# Designing a minibinder for an AsnC family transcriptional regulator

The target, an AsnC family transcriptional regulator: MNVDALDAKIVRFFTDSPRASVLEASRVLKIARATVQSRLDRMTAGGVIGSWVPQPDPSRFGYPVVAFCSLTINQDLGHDAVVEALARIPELTEIHTVSGSSDLMARIVARSNPDLQRVLDAMIATKTVLRSSSVIVLNTHFQGRTLPLLEAAAAM

The starting binder: SELKEQLKEVEKALKEKDVSKFDIVRIFVYDKDGNLLRIIQMVVKNLSDLEEVAEELKKQIKKFQ

Computed backbone of the complex, before any changes:
Amino acid sequence: MNVDALDAKIVRFFTDSPRASVLEASRVLKIARATVQSRLDRMTAGGVIGSWVPQPDPSRFGYPVVAFCSLTINQDLGHDAVVEALARIPELTEIHTVSGSSDLMARIVARSNPDLQRVLDAMIATKTVLRSSSVIVLNTHFQGRTLPLLEAAAAM
Amino acid sequence: SELKEQLKEVEKALKEKDVSKFDIVRIFVYDKDGNLLRIIQMVVKNLSDLEEVAEELKKQIKKFQ
């Protein structure tokens, strides 16, 4: 789906004012209300806008430790079974099948370094993981930052 | 260093061809200030797995000087 400058302005407005109405967006942006609604509907249906949900920040509710963890899995089980087992561990905020020497990449949050070890041990205890290699995030400079990319794409 | 001590234990077991003392090897890497940088866990079922542990320990020792 192609996005244009108007789509980007609408997404920018709702990024800054996520609880605003379509009518408020229409007034601020000086765009007909029906146009704002139609563009939101199109972007939602096309998946450009993935979800409209609160985004809790784990660092603000007691999970300040972040690690990226490369996993080697038991290949006899297959990726789907492994992912299903790992999905039961709530501290795994992302899991990806990756190319290269590892099978999966997980993003993990934890309360402390000992708590991170507990999470990693829980992954091994599923009997699906043969090796894990975690690097501790020392500083997060930004994450989930998609709006500048949408604006750049819209300007093409 | 603790990584070097761990490597000595693993190398001894490899020389003796005895993996019985190992199940899950945990390798912790810290910086000079004591901040945790890496955690590596390796399941050991056989000598080949233990050889991989030794190689991983050597890699971390070389990198963390």
């Amino acid at each position: 789906m192609n996005v244009d400058a108007l789509d980007a302005k609408i997404v920018r407005f709702f990024t800054d004012s996520p609880r605003a109405s379509v009518l408020e967006a229409s007034r601020v942006l000086k765009i007909a209300r029906a146009t704002v609604q139609s563009r939101l509907d199109r972007m939602t249906a096309g998946g450009v806008i993935g979800s409209w949900v609160p985004q809790p920040d784990p660092s603000r509710f007691g999970y300040p430790v972040v690690a990226f963890c490369s996993l080697t899995i038991n290949q006899d089980l297959g990726h789907d079974a492994v992912v299903e087992a790992l999905a039961r561990i709530p501290e795994l905020t992302e899991i990806h099948t990756v190319s290269g020497s590892s099978d999966l990449m997980a993003r993990i949050v934890a309360r402390s370094n000992p708590d991170l070890q507990r999470v990693l041990d829980a992954m091994i205890a599923t009997k699906t993981v043969l090796r894990s290699s975690s690097v501790i995030v020392l500083n997060t400079h930004f994450q989930g930052r998609t709006l500048p990319l949408l604006e750049a794409a819209a300007a093409m | 260093s603790e990584l070097k001590e761990q490597l000595k234990e693993v190398e001894k077991a490899l020389k003796e061809k005895d993996v019985s003392k190992f199940d899950i090897v945990r390798i912790f890497v810290y910086d000079k200030d004591g901040n945790l940088l890496r955690i590596i866990q390796m399941v050991v079922k056989n000598l080949s797995d233990l050889e991989e542990v030794a190689e991983e320990l050597k890699k971390q020792i070389k990198k963390f000087q």

Nothing here is measured experimentally; the structures and the effects on binding are all computational predictions.

## The binder's second strand and the loop before it

The binder's L37, in its second strand, makes a backbone hydrogen bond with the target's I136. Would you rate L37V as positive, negative or null for affinity?

Most likely null, by prediction, and the starting design stays. V37 makes the same bond, which probably explains the tolerance: pairing between backbones needs no particular side chain.

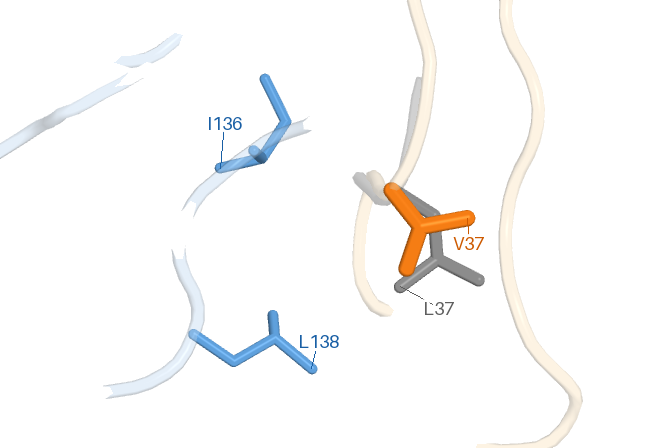
L37V beside the target's I136 and L138, with the old side chain in gray, the new one in orange and target residues in blue. Only one of the repeated predictions is pictured each time, with dashes for its possible hydrogen bonds; the discussion ignores those that don't recur across predictions.

The binder's Q41 packs against the target's L120 and I124, hydrogen-bonds to D121 and S132, and also pairs with the S132 backbone. Is there any binding penalty from Q41G?

Yes, a large one is predicted. G41 keeps only the backbone bond, and the binder's V43 loses contact with the target's I124. Glycine probably leaves this hydrophobic patch uncovered, and its flexibility may loosen the strand.

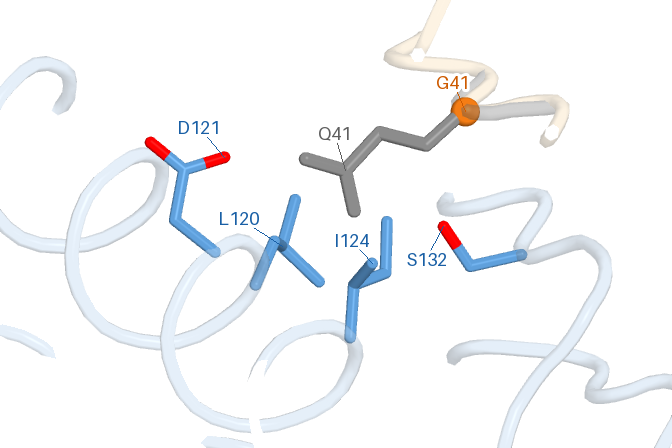
Q41G with the target's L120, D121, I124 and S132.

The binder's I39 rests against L116 and L120 on a target helix while pairing with the backbone of S134. How would you summarise the binding consequence of the I39D mutant?

Greatly reduced binding, in the model. D39 retains the backbone bond and touches L120 but loses L116, while the binder's R26 gains contact with the target's Q117. The likely cost is placing a carboxylate among leucines, which cannot replace the water it gives up.

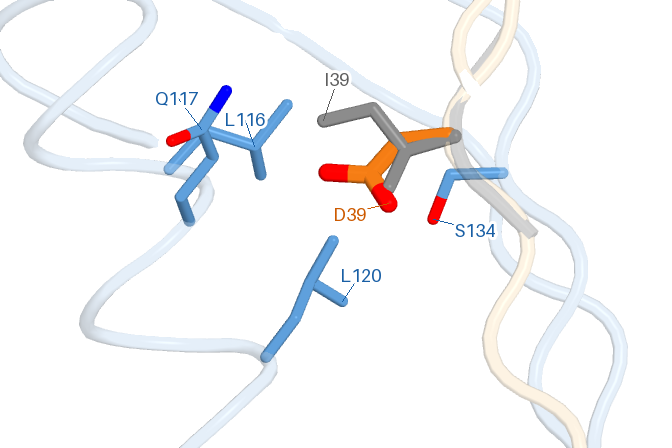
I39D with the target's L116, Q117, L120 and S134.

Does I39A, which puts a methyl group where the binder's isoleucine meets the target's L116 and L120, impair binding?

Yes, predicted binding is impaired, though less than with aspartate. A39 keeps the backbone bond to S134 but reaches neither leucine, and a new hydrogen bond from the binder's R38 to the S134 backbone does not compensate. The two mutants suggest that losing hydrophobic bulk here is costly and adding charge costlier still.

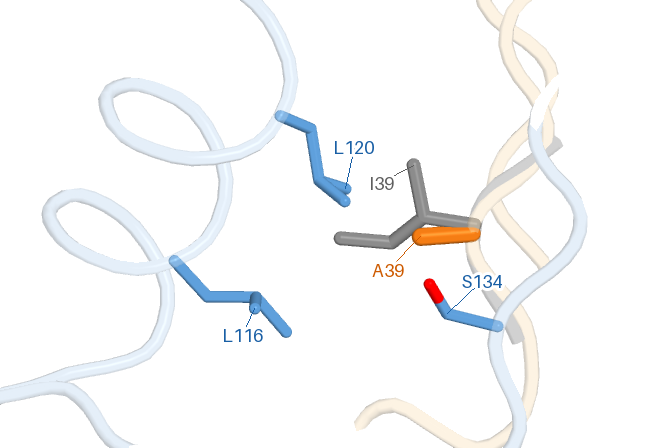
I39A with the target's L116, L120 and S134.

Q41N keeps the binder's amide but shortens the side chain that reaches the target's L120, D121, I124 and S132. Is it positive, negative or null for affinity?

The prediction is negative. N41 still hydrogen-bonds to S132 and pairs with its backbone, but loses L120, D121 and I124. It appears to give up the contacts with the target helix while offering nothing in exchange.

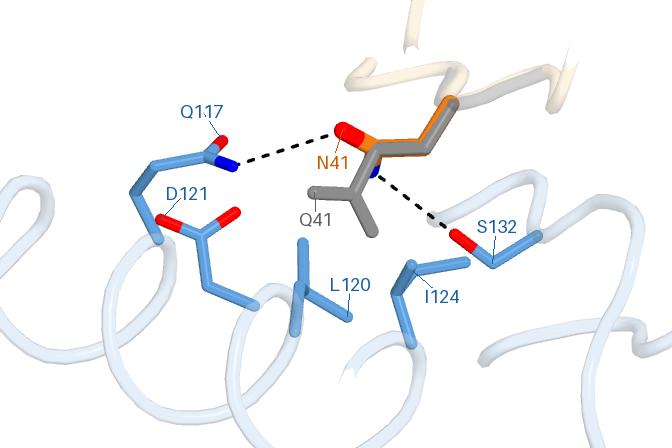
Q41N with the target's Q117, L120, D121, I124 and S132.

In the loop before the strand, the binder's L36 lies against the target's N113 and I136. Does L36A carry any binding penalty?

Yes, the model gives it a penalty. A36 touches I136 but no longer N113, and the binder's I39 picks up a contact with I136. Leucine's greater reach probably covers this end of the site in a way alanine cannot.

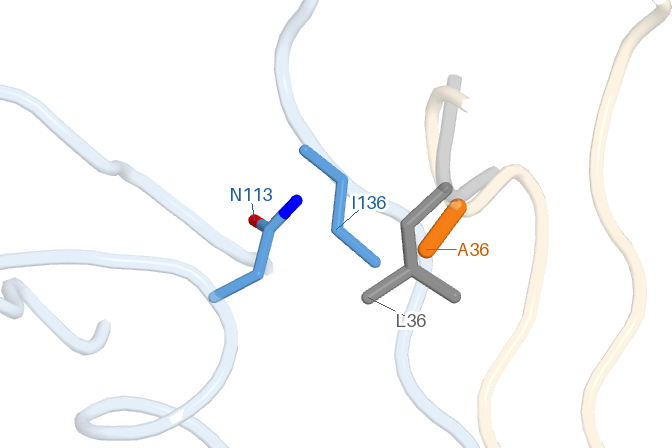
L36A with the target's N113 and I136.

The binder's I40 packs against S133 on the target's strand. What is the binding consequence of the I40S mutant, in brief?

Much weaker binding is predicted. S40 only grazes S132 and S133, and the salt bridge to the target's R131 passes from the binder's E56, in the second helix, to E52. That switch suggests a wider shift: isoleucine may help seat the binder's helix against its own sheet, a job poorly suited to a small polar residue.

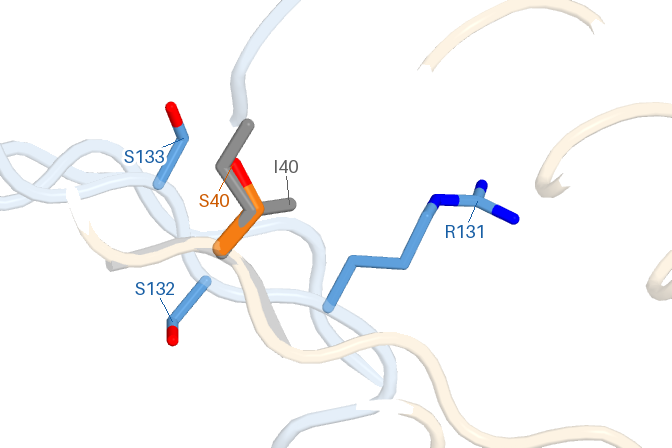
I40S with the target's R131, S132 and S133.

The binder's R38 hydrogen-bonds to the target's S133 and leans on V135. Does R38M impair binding?

No, it improves predicted binding, and this mutant becomes the best design so far. M38 keeps the contact with V135 and gives up the hydrogen bond. A flexible nonpolar chain probably suits the valine better, sparing the cost of partly burying a charge.

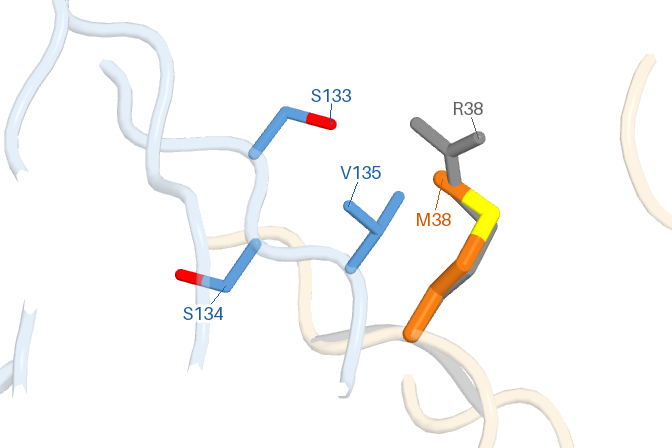
R38M with the target's S133, S134 and V135.

With M38 in place, Q41R replaces the binder glutamine that touches the target's L120, D121, I124 and S132. How would you rate it for affinity: positive, negative or null?

Negative, according to the model. Yet R41 keeps the packing on L120 and I124 and the S132 backbone bond, forms a salt bridge with D121, and hydrogen-bonds to the Q117 backbone. These contacts do not explain the loss. Possibly R41 competes with the binder's R26, another positive residue already paired with D121.

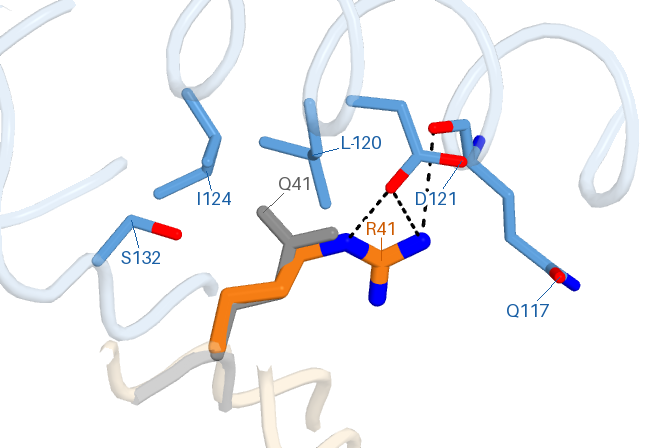
Q41R with the target's Q117, L120, D121, I124 and S132.

## Across the binder's sheet and second helix

On the binder's first strand, F28 packs against the target's Q117. Would F28H bring any binding penalty?

None is predicted, and no bonus either, so F28 stays. H28 hydrogen-bonds to Q117 in place of the packing. Glutamine offers both a polar tip and a surface to lean on, and neither interaction seems to be preferred.

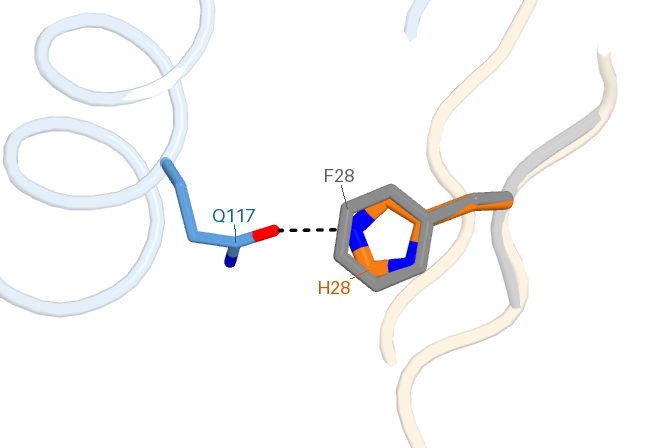
F28H with the target's Q117.

Q41D puts a short acidic side chain where the binder's glutamine packs on the target's L120 and I124 and hydrogen-bonds to D121 and S132. How would you sum up its effect on binding?

Enhanced binding is predicted, and the best design so far now carries both M38 and D41. D41 keeps only the I124 contact and the backbone bond to S132, and the binder's V43 loses its contact with I124.

The contacts alone cannot account for the gain. One possibility is that D41 attracts the binder's own R26 and steadies it against the target's D121. Neutral glycine and asparagine could not offer that charge, and arginine would repel R26.

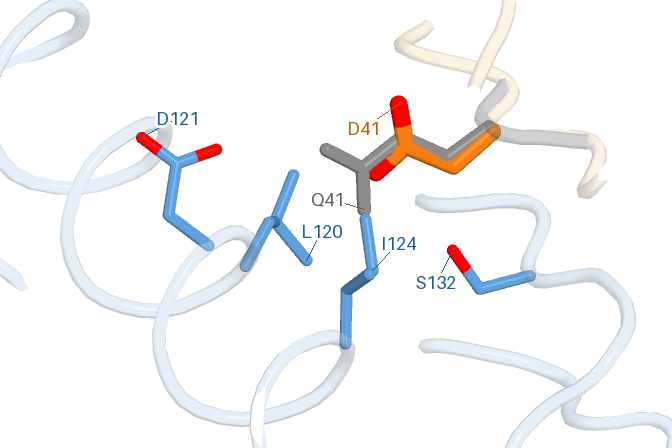
Q41D with the target's L120, D121, I124 and S132.

The binder's V53 sits in the second helix and has no steady contact with the target. Does V53A impair binding?

No, predicted binding is left essentially intact, and the edit is not kept. A53 also stays off the target, although the binder's I40 loses its packing on the target's S133. That loss passes without evident cost, suggesting that the earlier I40S penalty involves more than this contact.

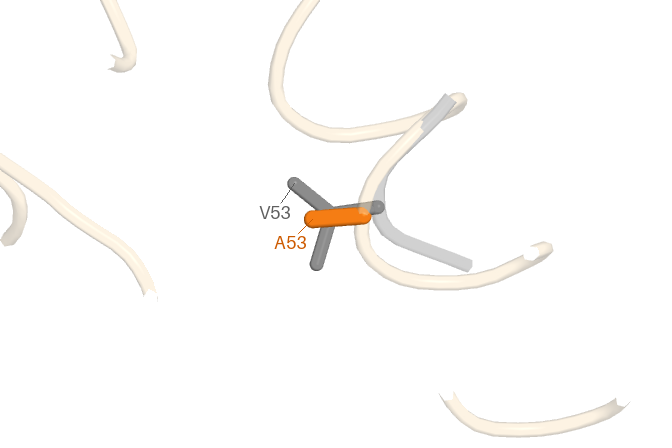
V53A, with no target residue close enough to be drawn.

In the binder's second strand, M42 lies against the target's R131. Do you rate M42Q as positive, negative or null for affinity?

Null is the likely reading of the prediction, so M42 remains. Q42 packs on R131 as well. The two side chains have similar reach, which may be what matters for lying alongside an arginine.

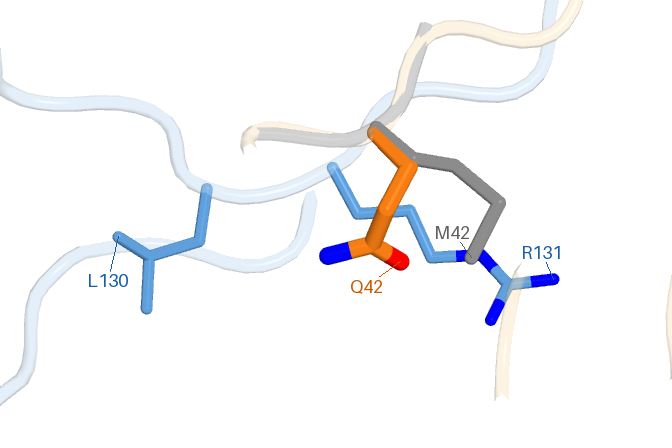
M42Q with the target's L130 and R131.

F28T exchanges the binder's aromatic ring, which rests on the target's Q117, for a small branched side chain. Any binding penalty?

The model shows neither penalty nor bonus, and the best design so far is unchanged. T28 makes no lasting contact with the target. Taken with F28H, this suggests that touching Q117 from this position contributes little.

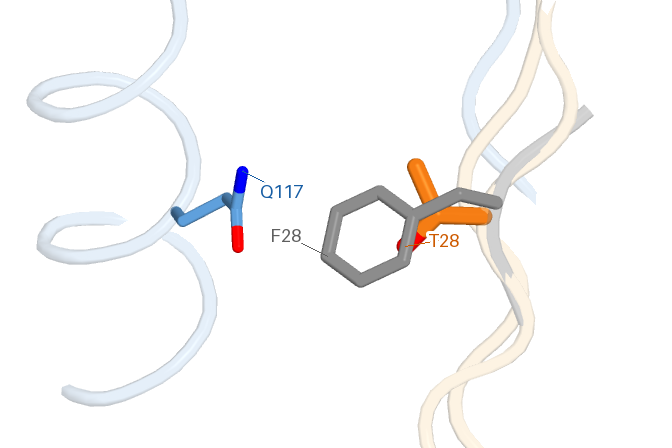
F28T with the target's Q117.

## The binder's first strand and an outlying loop

The binder's R26 forms a salt bridge with D121 on the target's helix. How would you summarise binding for the R26Y mutant?

Sharply reduced, by prediction. Y26 hydrogen-bonds to D121, and the binder's V43 regains contact with the target's I124, but the binder's D41 now lies close to D121. Tyrosine cannot balance either acid, so the likely cost is a lost salt bridge compounded by repulsion.

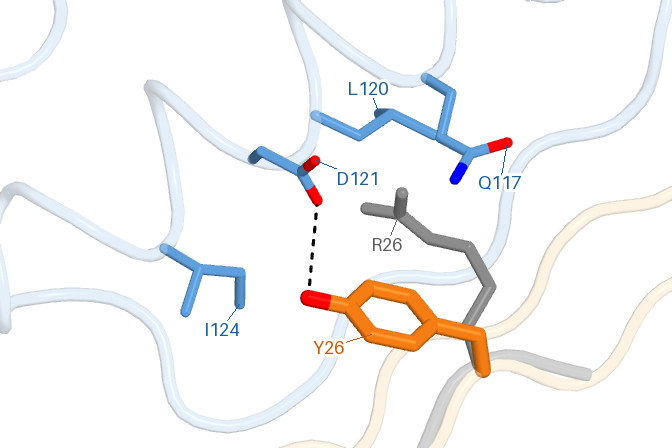
R26Y with the target's Q117, L120, D121 and I124.

Does R26L, which puts a nonpolar side chain in place of the binder's salt-bridge partner for the target's D121, impair binding?

Yes, predicted binding is severely impaired. The model cannot place this mutant on the target with confidence, so its contacts cannot be read. Leucine's inability to offset the negative charges here is a plausible cause.

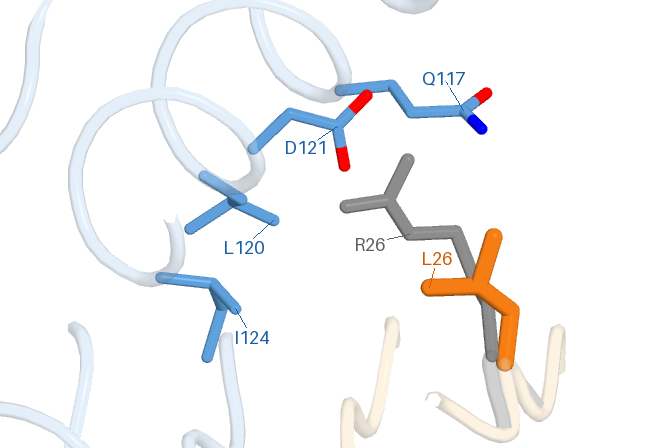
R26L with the target's Q117, L120, D121 and I124.

R26N offers a short, neutral amide where the binder's arginine pairs with the target's D121. Is this edit positive, negative or null for affinity?

Strongly negative, in the prediction. N26 merely brushes the target's Q117. The binder's D41 gains a hydrogen bond to Q117 but again sits near the like charge of D121. Aromatic, aliphatic and polar replacements all fare badly, which points to the positive charge as the important feature, at least with D41 present. R26 stays.

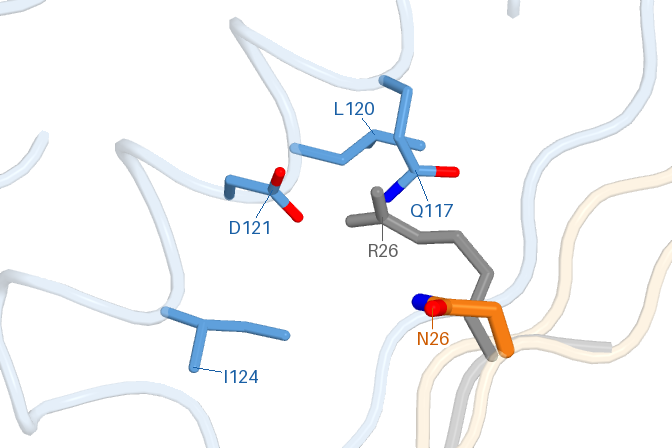
R26N with the target's Q117, L120, D121 and I124.

The binder's I24, also in the first strand, packs against the target's I124. Is there a binding penalty from I24V?

None is computed, nor any bonus, and I24 is retained. V24 still reaches I124. Valine is likewise branched and nonpolar, so it probably preserves the useful part of the contact.

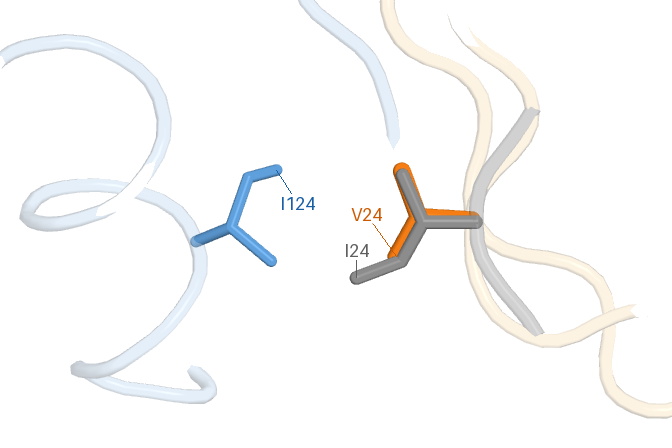
I24V with the target's I124.

The binder's K17 lies in a loop and makes no sustained contact with the target. What is the binding consequence of the K17G mutant?

Predicted binding is essentially unaltered, and the edit is not carried forward. G17 has no steady target contact either, and the loop apparently tolerates the added flexibility.

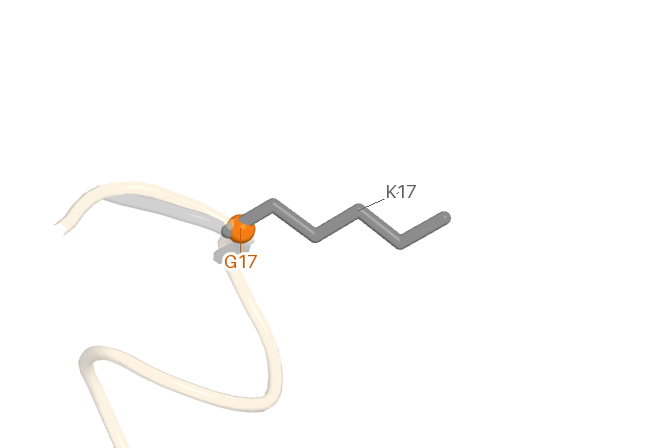
K17G, with no target residue close enough to be drawn.

## What this target wants from a binder

The best design overall carries R38M and Q41D. Its interface is modelled with confidence, and it is predicted to bind better than the starting design.

Its sequence: SELKEQLKEVEKALKEKDVSKFDIVRIFVYDKDGNLLMIIDMVVKNLSDLEEVAEELKKQIKKFQ

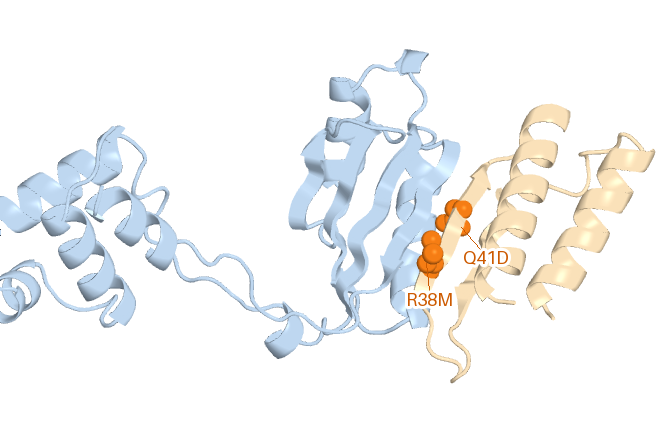
The whole final complex, with the target in pale blue, the binder in pale orange and the changed side chains, M38 and D41, as orange spheres.

The predictions favor a binder strand that pairs with the target's strand, with binder positions 37, 39, 41 and 43 bonding to the backbones of I136, S134, S132 and L130. They also favor substantial nonpolar side chains along it: L36 against the target's N113 and I136, M38 against V135, I39 against L116 and L120, and I40 by S133, where it may also support the binder's fold. Avoid shrinking positions 36, 39 and 40, and especially avoid a charge at 39.

Near the target's D121, the predictions favor arginine at binder position 26 together with aspartate at 41. Avoid neutral replacements for R26 in that setting, and avoid glycine, asparagine or arginine at 41. Position 41 also shows that a richer set of contacts need not mean stronger predicted binding.

There is more freedom elsewhere in the binder. The model accepts valine at 24 and 37, histidine or threonine at 28 and glutamine at 42, along with glycine at 17 and alanine at 53 outside the interface, though none of these brings a predicted gain.